# Reshaping a nanobody against YdbL-like protein DUF1318

The target is the YdbL-like protein DUF1318 from Desulfotignum.

Target sequence: MRIKQWALYTIIGIAAVLTLADSVPAQGIKERMKERLPVIAQLKTQGIVGENNRGYLDFVGNEKTHEALIAQENQDRKTVYAHIAKQQNTSLSVVEKNRALQLIERAAPGTYVQMPDGTWVQK

Starting nanobody, numbered sequentially: QVQLVESGGGLVQAGDSLRLSCAASGRTSGILAMGWFRQAPGKERERVASILLSNGRTDYADSVKGRFTISRDNAKRTLYLQMNTLKPEDTAVYYCAAYLSLYETYWGQGTQVTVSS

Here is the predicted structure of the unmutated complex.
């Protein structure tokens, strides 16, 4: 029995409409997220954090560094997701799952990611 | 291609233990993660436990935490699921899965586990 899962992940897609372009109160959030990018990229390369199936960062192994930074990033992500959910008249859960698929698709090779079924895989 | 063959299922009573085995063959050097899934009649297949081969990380469904243990013997290319304190709710066909990429997953034929009261 063989099932190709690429069709499941590519279909949800990449509809480019989920942007911060319409979010007026996101100015401070954009700056904070931008400032964290280099640290998060390093932590992903080191295999310390990965992208979970709800659009948040999780620690992949036992080493947990920069915990406060990761918590702050996830809080900012949640604020953005809640805004998008209101804007699109949908639930936070739907936005989280859709964003997770986009983040997994865009993640660099070697990034740890959580599949929709809950299994962690290194890209 | 990867071939997966499960074994170890059967009929047991509540409270009993079983150990499932999954023998992997073929193009196994590229496997990134493996897992056990189960499907009860009329329900969707759900992840029971998984193991990330690069660092040994394991993850479990809430319903089996503390009772089930996933492990592997890399030399024998075999994945195990130790199932303790079995409950009637654990009755299902159990499937082994292997992930070669985000887009390529192989499944075994499944092994039936039936837990009677």
């Amino acid at each position: 029995m063989r099932i190709k899962q690429w069709a499941l992940y590519t279909i949800i897609g990449i509809a480019a409409v989920l942007t911060l372009a319409d979010s007026v109160p996101a100015q401070g959030i954009k700056e904070r997220m931008k400032e964290r990018l280099p640290v998060i990229a390093q932590l992903k390369t080191q295999g310390i954090v990965g992208e979970n199936n709800r659009g948040y960062l999780d620690f992949v192994g036992n080493e947990k560094t920069h915990e406060a930074l990761i918590a702050q990033e996830n809080q900012d992500r949640k604020t953005v997701y809640a805004h998008i959910a209101k804007q699109q008249n949908t639930s936070l859960s739907v936005v989280e799952k859709n964003r997770a698929l986009q983040l997994i698709e865009r993640a660099a090779p070697g990034t740890y990611v959580q599949m929709p079924d809950g299994t962690w895989v290194q890209k | 291609q990867v071939q997966l063959v499960e074994s170890g299922g059967g009929l047991v009573q509540a409270g009993d233990s079983l150990r499932l085995s999954c023998a992997a063959s073929g193009r196994t050097s590229g496997i990134l993660a493996m897992g056990w899934f189960r499907q009860a009649p009329g329900k969707e297949r759900e992840r029971v436990a998984s193991i990330l081969l690069s660092n040994g990380r394991t993850d479990y469904a809430d319903s089996v935490k503390g009772r089930f243990t996933i492990s592997r013997d890399n030399a024998k290319r075999t994945l195990y699921l130790q199932m303790n304190t079995l409950k009637p709710e654990d009755t299902a066909v159990y499937y082994c899965a292997a992930y070669l990429s985000l887009y390529e997953t192989y499944w075994g034929q499944g092994t039936q586990v039936t837990v009677s009261s």

Every structure and outcome here is a computer prediction, and none is an experimental measurement.

## Around target Thr119 and Val121

Q: Binder Ala33 grazes target residues 119–121, Ser50 rests on target Thr119, and Arg57 hydrogen-bonds to the target's Phe59 and Val60 backbone while packing against Val60 and Trp120. What does p.Ala33Thr/p.Ser50Gln/p.Arg57Thr do?

A: Computed binding goes down sharply, and no reliable pose emerges. Threonine may be too short to replace arginine's bonds, though three replacements share the result.

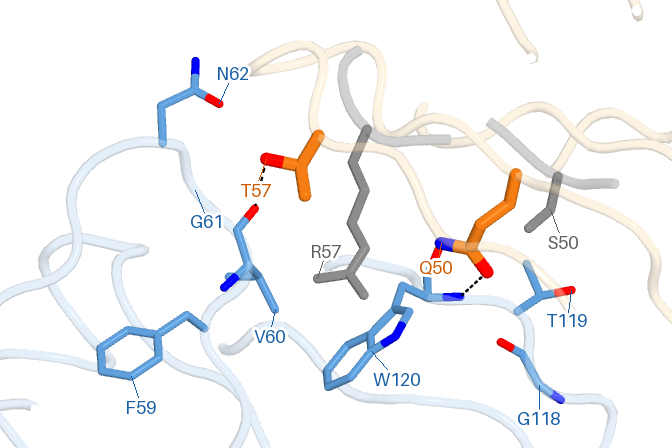
Replacements p.Arg57Thr and p.Ser50Gln near target Phe59, Val60 and Thr119, with old side chains gray, new ones orange and the target blue. Each close-up shows one of several predicted models, with close polar atoms joined by dashes; only those that persist from model to model count as bonds in the text.

Q: Binder Tyr99 hydrogen-bonds to target Asp117 and Thr119 and lies against Val121. How does p.Tyr99Glu fare?

A: Computed binding falls steeply, leaving the pose uncertain. Glutamate's negative charge probably repels target Asp117.

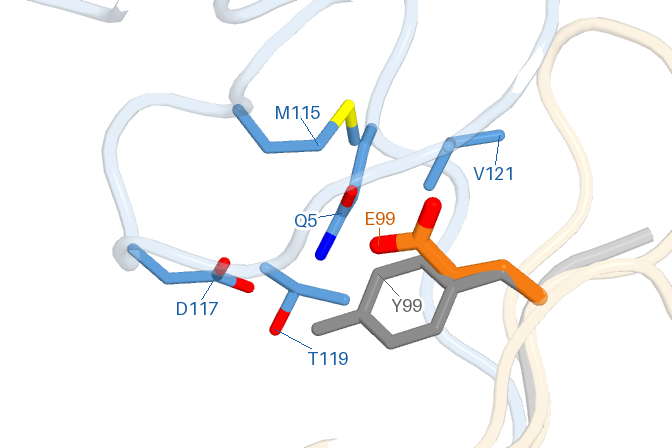
Replacement p.Tyr99Glu, laid onto the earlier pose, by target Asp117 and Thr119.

Q: Binder Asp59 brushes target Trp120, and Thr105 hydrogen-bonds to target Gln5. What about p.Asp59Tyr/p.Thr105Leu?

A: Computed binding goes down. Tyr59 packs on target Trp120 and bonds to the Val60 backbone, but Leu105 cannot keep the Gln5 bond. Binder Arg57 also leaves Trp120, and Tyr99 loses its bond to Thr119, so the losses may outweigh the gains.

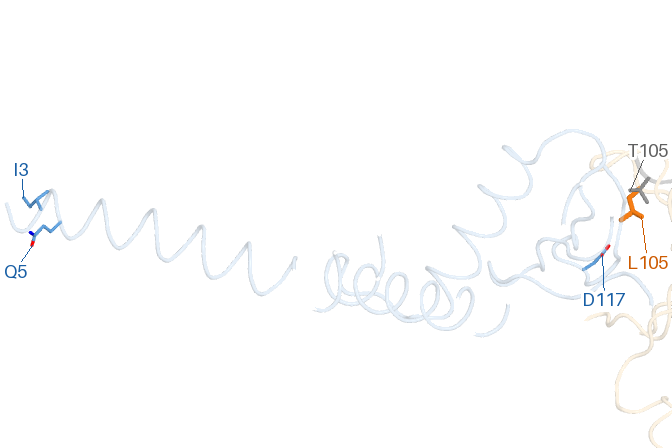
Replacement p.Thr105Leu with target Ile3, Gln5 and Asp117.

Q: Binder Leu32 sits against target Val121. What happens with p.Leu32Phe?

A: There is a large drop in computed binding, with no dependable pose. The rigid ring may not fit where leucine does.

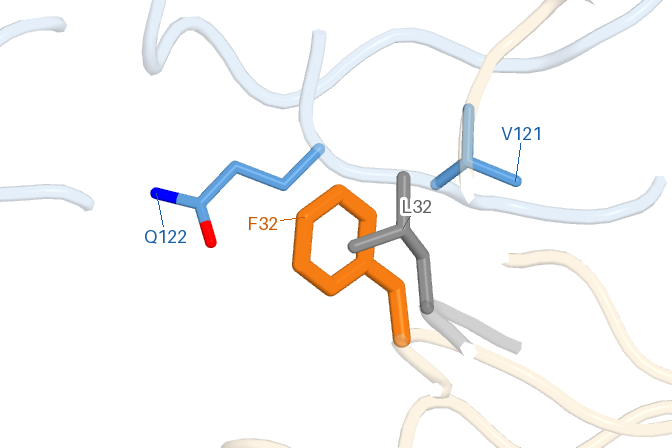
Replacement p.Leu32Phe beside target Val121 and Gln122.

Q: Binder Ala33 skims target residues 119–121, while Tyr99 contacts target Asp117, Thr119 and Val121. How does p.Ala33Thr/p.Tyr99Arg compare?

A: Computed binding goes up, and this variant becomes the baseline. Thr33 packs on target Thr119 and hydrogen-bonds to the Trp120 backbone. Arg99 forms a salt bridge with target Asp117, keeps the Thr119 bond and lies along Met115 and Val121. Its charged tip and long stem seem suited to this mixed surface, although either replacement could drive the gain.

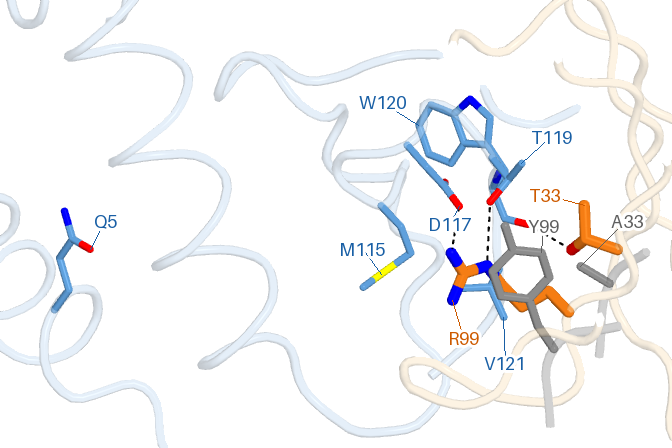
Replacements p.Tyr99Arg and p.Ala33Thr with target Met115, Asp117, Thr119 and Trp120.

## CDR2 and the target's aromatic residues

Q: Binder Leu52 packs against target Tyr112 and Trp120, Arg57 holds the target's Phe59 and Val60 backbone, and Tyr103 has no consistent partner. What follows from p.Leu52Arg/p.Arg57Leu/p.Tyr103Trp?

A: Computed binding plunges, and the pose is unresolved. Putting a charge against the aromatic patch and removing arginine's hydrogen bonds are both plausible causes.

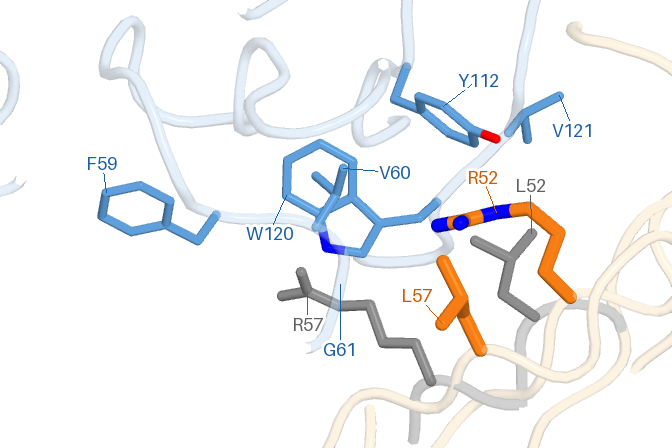
Replacements p.Leu52Arg and p.Arg57Leu near target Val60, Tyr112 and Trp120.

Q: With binder Leu52 on those same rings and Tyr103 unengaged, what does p.Leu52Ser/p.Tyr103Ile do?

A: Computed binding goes far down, with no trustworthy pose. Small, polar serine probably leaves the rings poorly covered, though its effect is not isolated.

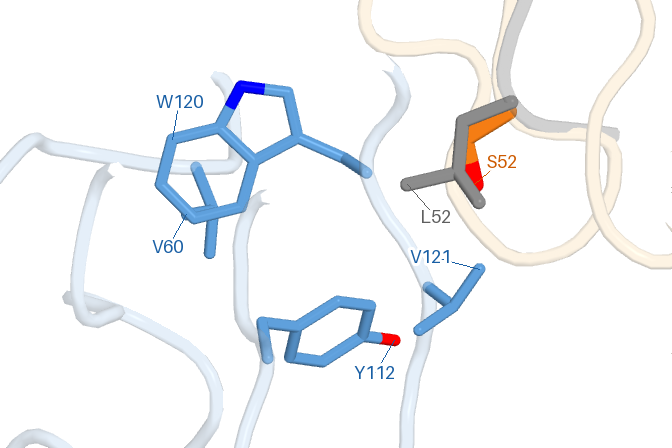
Replacement p.Leu52Ser facing target Tyr112 and Trp120.

Q: And p.Leu52Tyr alone, at that contact with target Tyr112 and Trp120?

A: The loss in computed binding is large. Tyr52 touches both rings plus target Val60 and Val121, but the pose shifts, and binder Arg47 loses its bond to the target Gly118 backbone. Extra bulk apparently buys local contact at the expense of the overall fit.

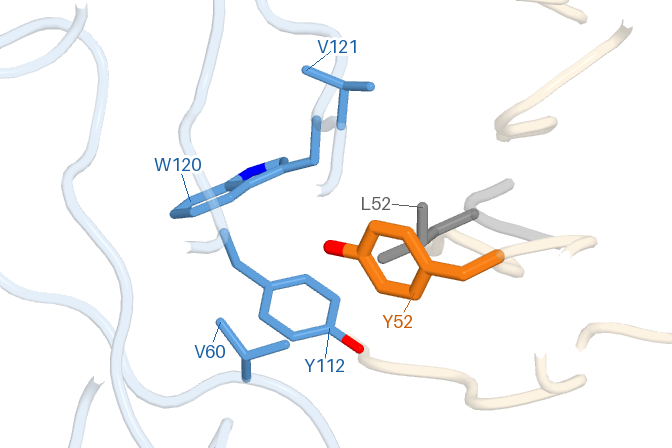
Replacement p.Leu52Tyr among target Val60, Tyr112, Trp120 and Val121.

Q: Binder Ser54 now only grazes target Tyr112, Leu102 contacts target Met115 and Lys123, and Tyr103 lacks a steady partner. How does p.Ser54Asn/p.Leu102Val/p.Tyr103Arg fare?

A: Computed binding rises, and all three join the baseline. Asn54 hydrogen-bonds to target Tyr112, Val102 keeps only Met115, and Arg103 makes no lasting contact. Asparagine's longer reach may help, but the credit cannot be divided.

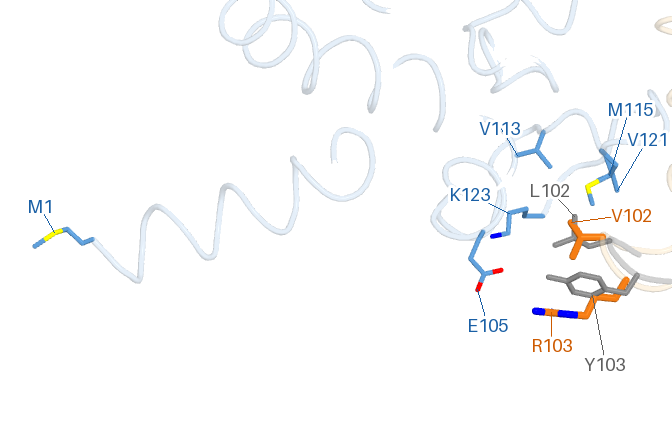
Replacements p.Leu102Val and p.Tyr103Arg near target Glu105, Met115 and Lys123.

Q: Binder Thr33 bonds to the target's Trp120 backbone, and Arg57 to that of Phe59 and Val60. What about p.Thr33Asn/p.Arg57Pro?

A: Down goes computed binding, by a wide margin and without a credible pose. Proline donates no hydrogen bonds and constrains the chain, making it the likelier cause.

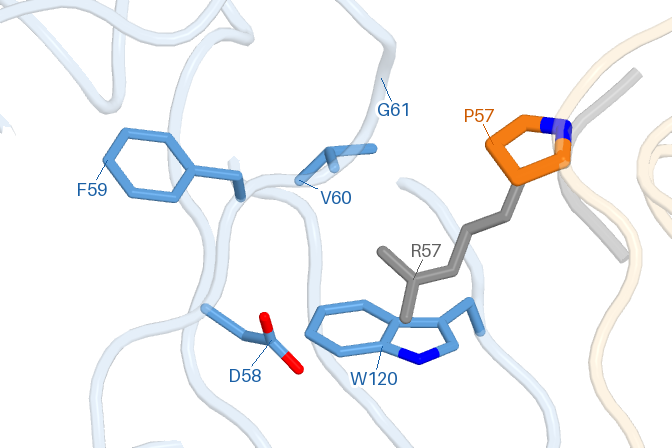
Replacement p.Arg57Pro, overlaid on the earlier pose, near target Phe59, Val60 and Trp120.

Q: Binder Leu52 covers target Tyr112 and Trp120, and Val102 touches target Met115. What does p.Leu52Glu/p.Val102Gly bring?

A: It brings a steep fall in computed binding and no settled pose. Both replacements remove hydrophobic side chains, probably weakening the packing at both sites.

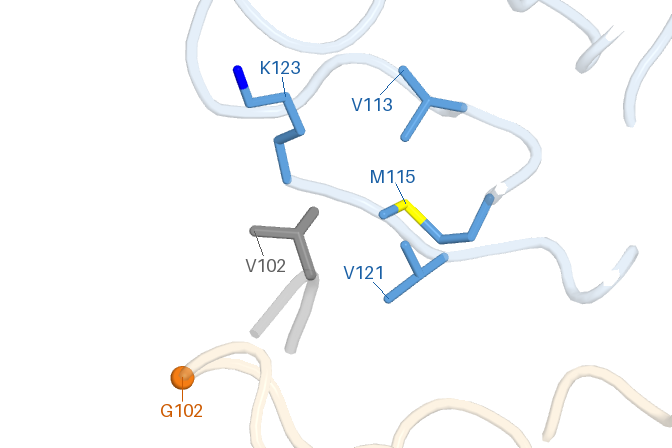
Replacement p.Val102Gly, overlaid on the earlier pose, near target Met115 and Val121.

Q: Binder Asn54 bonds to target Tyr112, while Arg57 spans target Phe59, Val60 and Trp120. How does p.Asn54Asp/p.Arg57Asn compare?

A: Computed binding goes down heavily. Asp54 keeps the Tyr112 bond, but Asn57 reaches only target Val60. Shorter reach or the shift toward negative charge could be responsible.

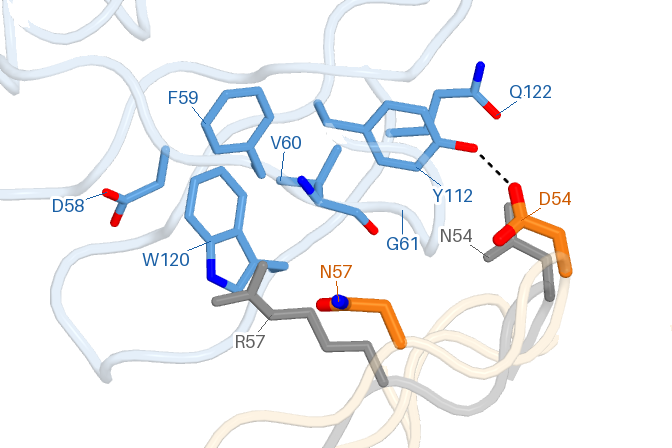
Replacements p.Arg57Asn and p.Asn54Asp with target Phe59, Val60, Tyr112 and Trp120.

## The target's Asp117 turn and neighboring strand

Q: Binder Thr33 bonds to the target Trp120 backbone, Asp59 brushes that residue, and Arg99 pairs with target Asp117. What happens with p.Thr33Ser/p.Asp59Met/p.Arg99His?

A: Computed binding drops a long way. Met59 packs on target Trp120, but Ser33 loses the backbone bond, and His99 offers target Asp117 a hydrogen bond in place of a salt bridge. Histidine's usual lack of charge may contribute.

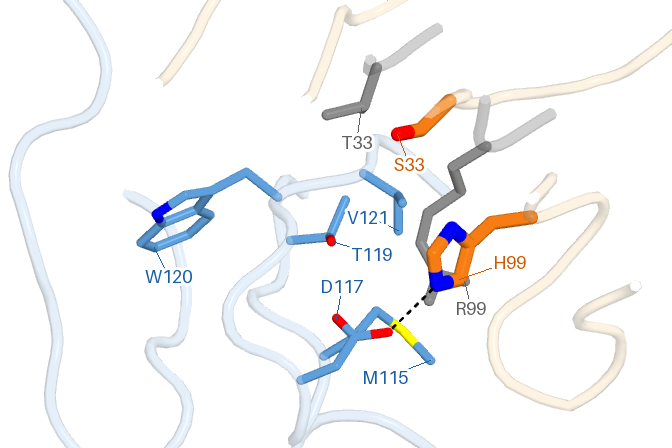
Replacements p.Arg99His and p.Thr33Ser near target Asp117, Thr119 and Trp120.

Q: Binder Asn54 bonds to target Tyr112, Asn55 skims target Val60 and Gly61, and Arg99 bridges to target Asp117. What of p.Asn54Val/p.Asn55Glu/p.Arg99Glu?

A: Computed binding sinks sharply, and the pose is undetermined. Glu99 again suggests charge repulsion, while Val54 has no side-chain group for hydrogen bonding.

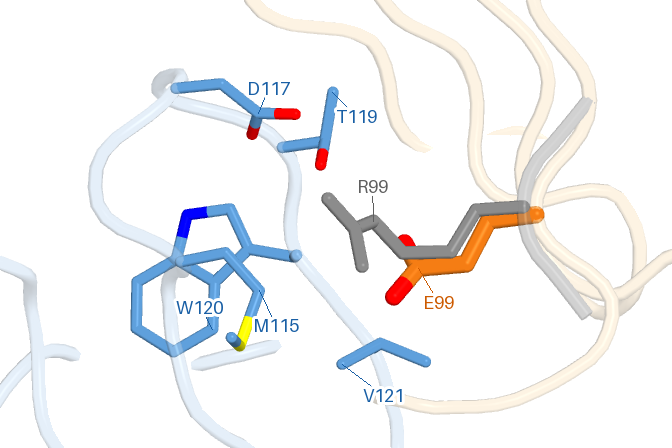
Replacement p.Arg99Glu, laid onto the earlier pose, by target Met115 and Asp117.

Q: Binder Thr33 bonds to the target Trp120 backbone, and Ser50 lightly contacts target Gly118 and Thr119. How does p.Thr33Arg/p.Ser50Asp fare?

A: Computed binding is much lower, with no convincing pose. This close to the target strand, there may be little room for arginine or water for aspartate.

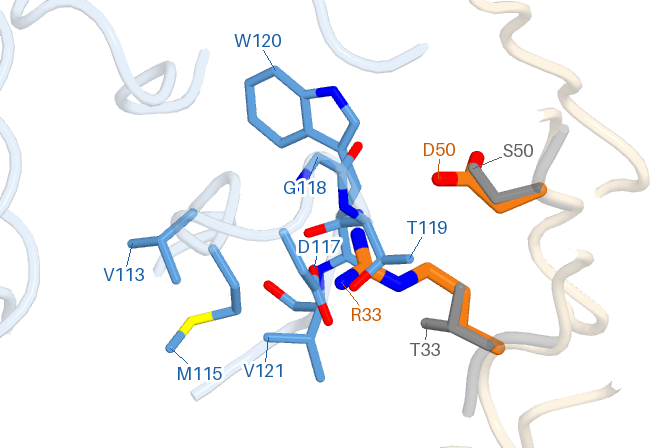
Replacements p.Thr33Arg and p.Ser50Asp, overlaid on the earlier pose, along target Gly118, Thr119 and Trp120.

## Target Val60 and Met115

Q: Binder Asn55 makes only glancing contact with target Val60 and Gly61. What does p.Asn55Ile do?

A: Computed binding goes up, making this variant the baseline. Ile55 packs against target Val60, so the likely benefit is a hydrophobic contact that asparagine cannot supply.

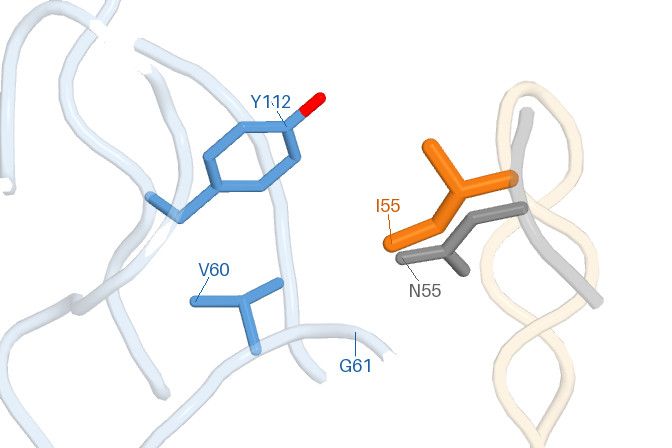
Replacement p.Asn55Ile near target Val60 and Gly61.

Q: Binder Arg99 engages target Met115, Asp117, Thr119 and Val121, and Val102 shares Met115. What about p.Arg99Ser/p.Val102Phe?

A: Computed binding falls substantially. Phe102 reaches target Ile104, Met115 and Lys123, but Ser99 merely brushes Val121. The added packing apparently cannot make up for arginine's lost interactions.

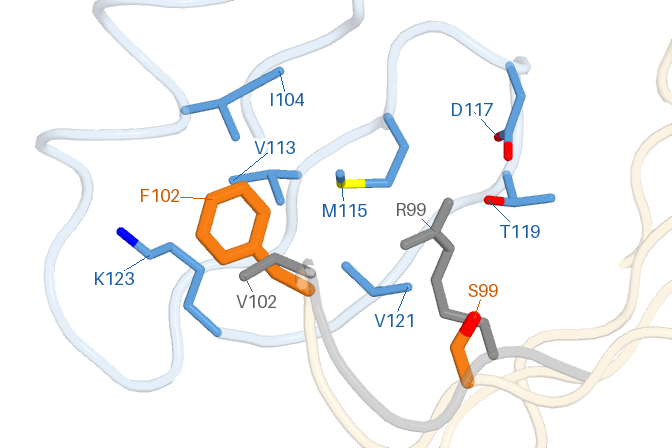
Replacements p.Val102Phe and p.Arg99Ser near target Ile104, Met115, Val121 and Lys123.

Q: Given those same contacts of binder Arg99, what does p.Arg99Gly do alone?

A: Computed binding goes down steeply. Gly99 has no stable partner, and binder Phe37 lets go of target Thr119. This single replacement points to Arg99 as an anchor.

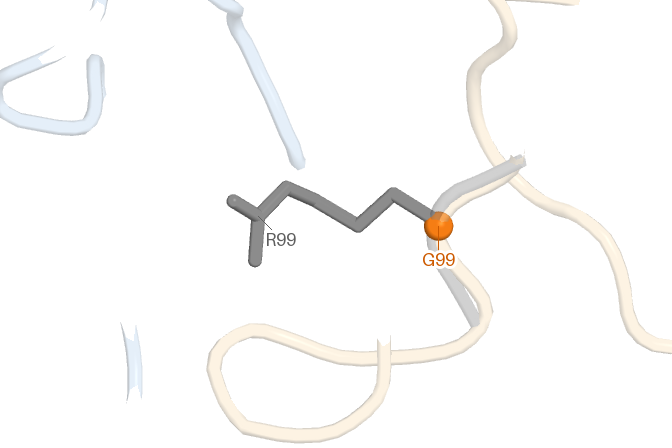
Replacement p.Arg99Gly, with the old binder laid onto the new pose and no target residue near enough to draw.

Q: Binder Thr33 contacts target Thr119 and the Trp120 backbone, and Ile55 rests on target Val60. How does p.Thr33Asn/p.Ile55Asn compare?

A: Computed binding declines. Asn33 preserves threonine's contacts, while Asn55 trades packing for a bond to the target Val60 backbone. Undoing the earlier isoleucine gain is the simplest explanation, though Asn33 may contribute.

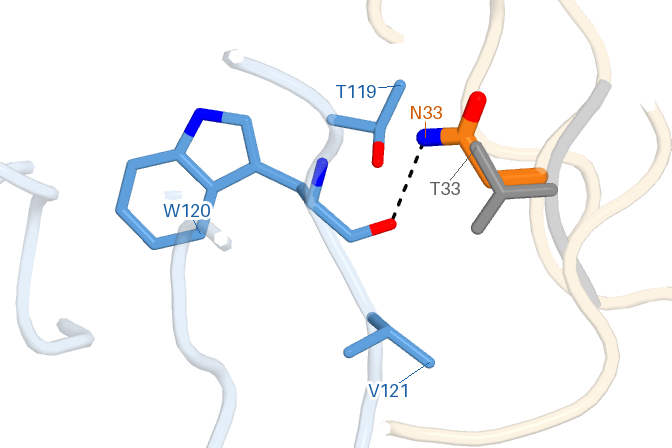
Replacement p.Thr33Asn beside target Thr119, Trp120 and Val121.

## The whole interface

The best design carries p.Ala33Thr/p.Ser54Asn/p.Asn55Ile/p.Tyr99Arg/p.Leu102Val/p.Tyr103Arg. Its computed binding is far above the starting nanobody's, and its interface is predicted with confidence.

Final sequence: QVQLVESGGGLVQAGDSLRLSCAASGRTSGILTMGWFRQAPGKERERVASILLNIGRTDYADSVKGRFTISRDNAKRTLYLQMNTLKPEDTAVYYCAARLSVRETYWGQGTQVTVSS

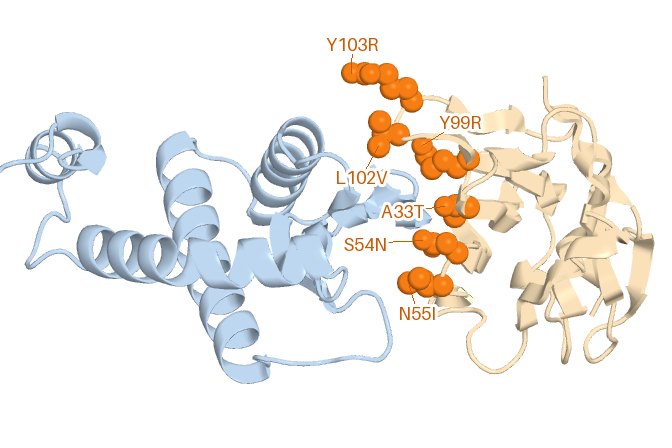
The final complex, with the target pale blue, the binder pale orange and side chains that differ from the start as orange spheres.

The predictions favor a binder that covers the target's strands from Tyr112 to Gln122 and reaches its Val60 loop. Binder position 99 does best with a long, positive arginine that pairs with target Asp117 and lies across Met115 and Val121. Binder Arg57 supplies the reach to bond with the target's Phe59 and Val60 backbone, and every variant replacing it does much worse, though always with other changes.

Moderately sized aliphatic side chains suit the hydrophobic surfaces: binder Leu32 on target Val121, Leu52 on Tyr112 and Trp120, Ile55 on Val60, and Val102 on Met115. Compact polar ones provide hydrogen bonds, with binder Thr33 meeting the target's Trp120 backbone and Asn54 its Tyr112 and Gln122. In the framework, binder Phe37 and Arg47 hold the target's 117–119 turn, though neither is varied here.

The predictions disfavor acidic or tiny residues at binder position 99, aromatic bulk at 32 or 52, and charged or small polar residues at 52. Extra contacts are a poor trade when they disturb the pose or come with the loss of an anchor.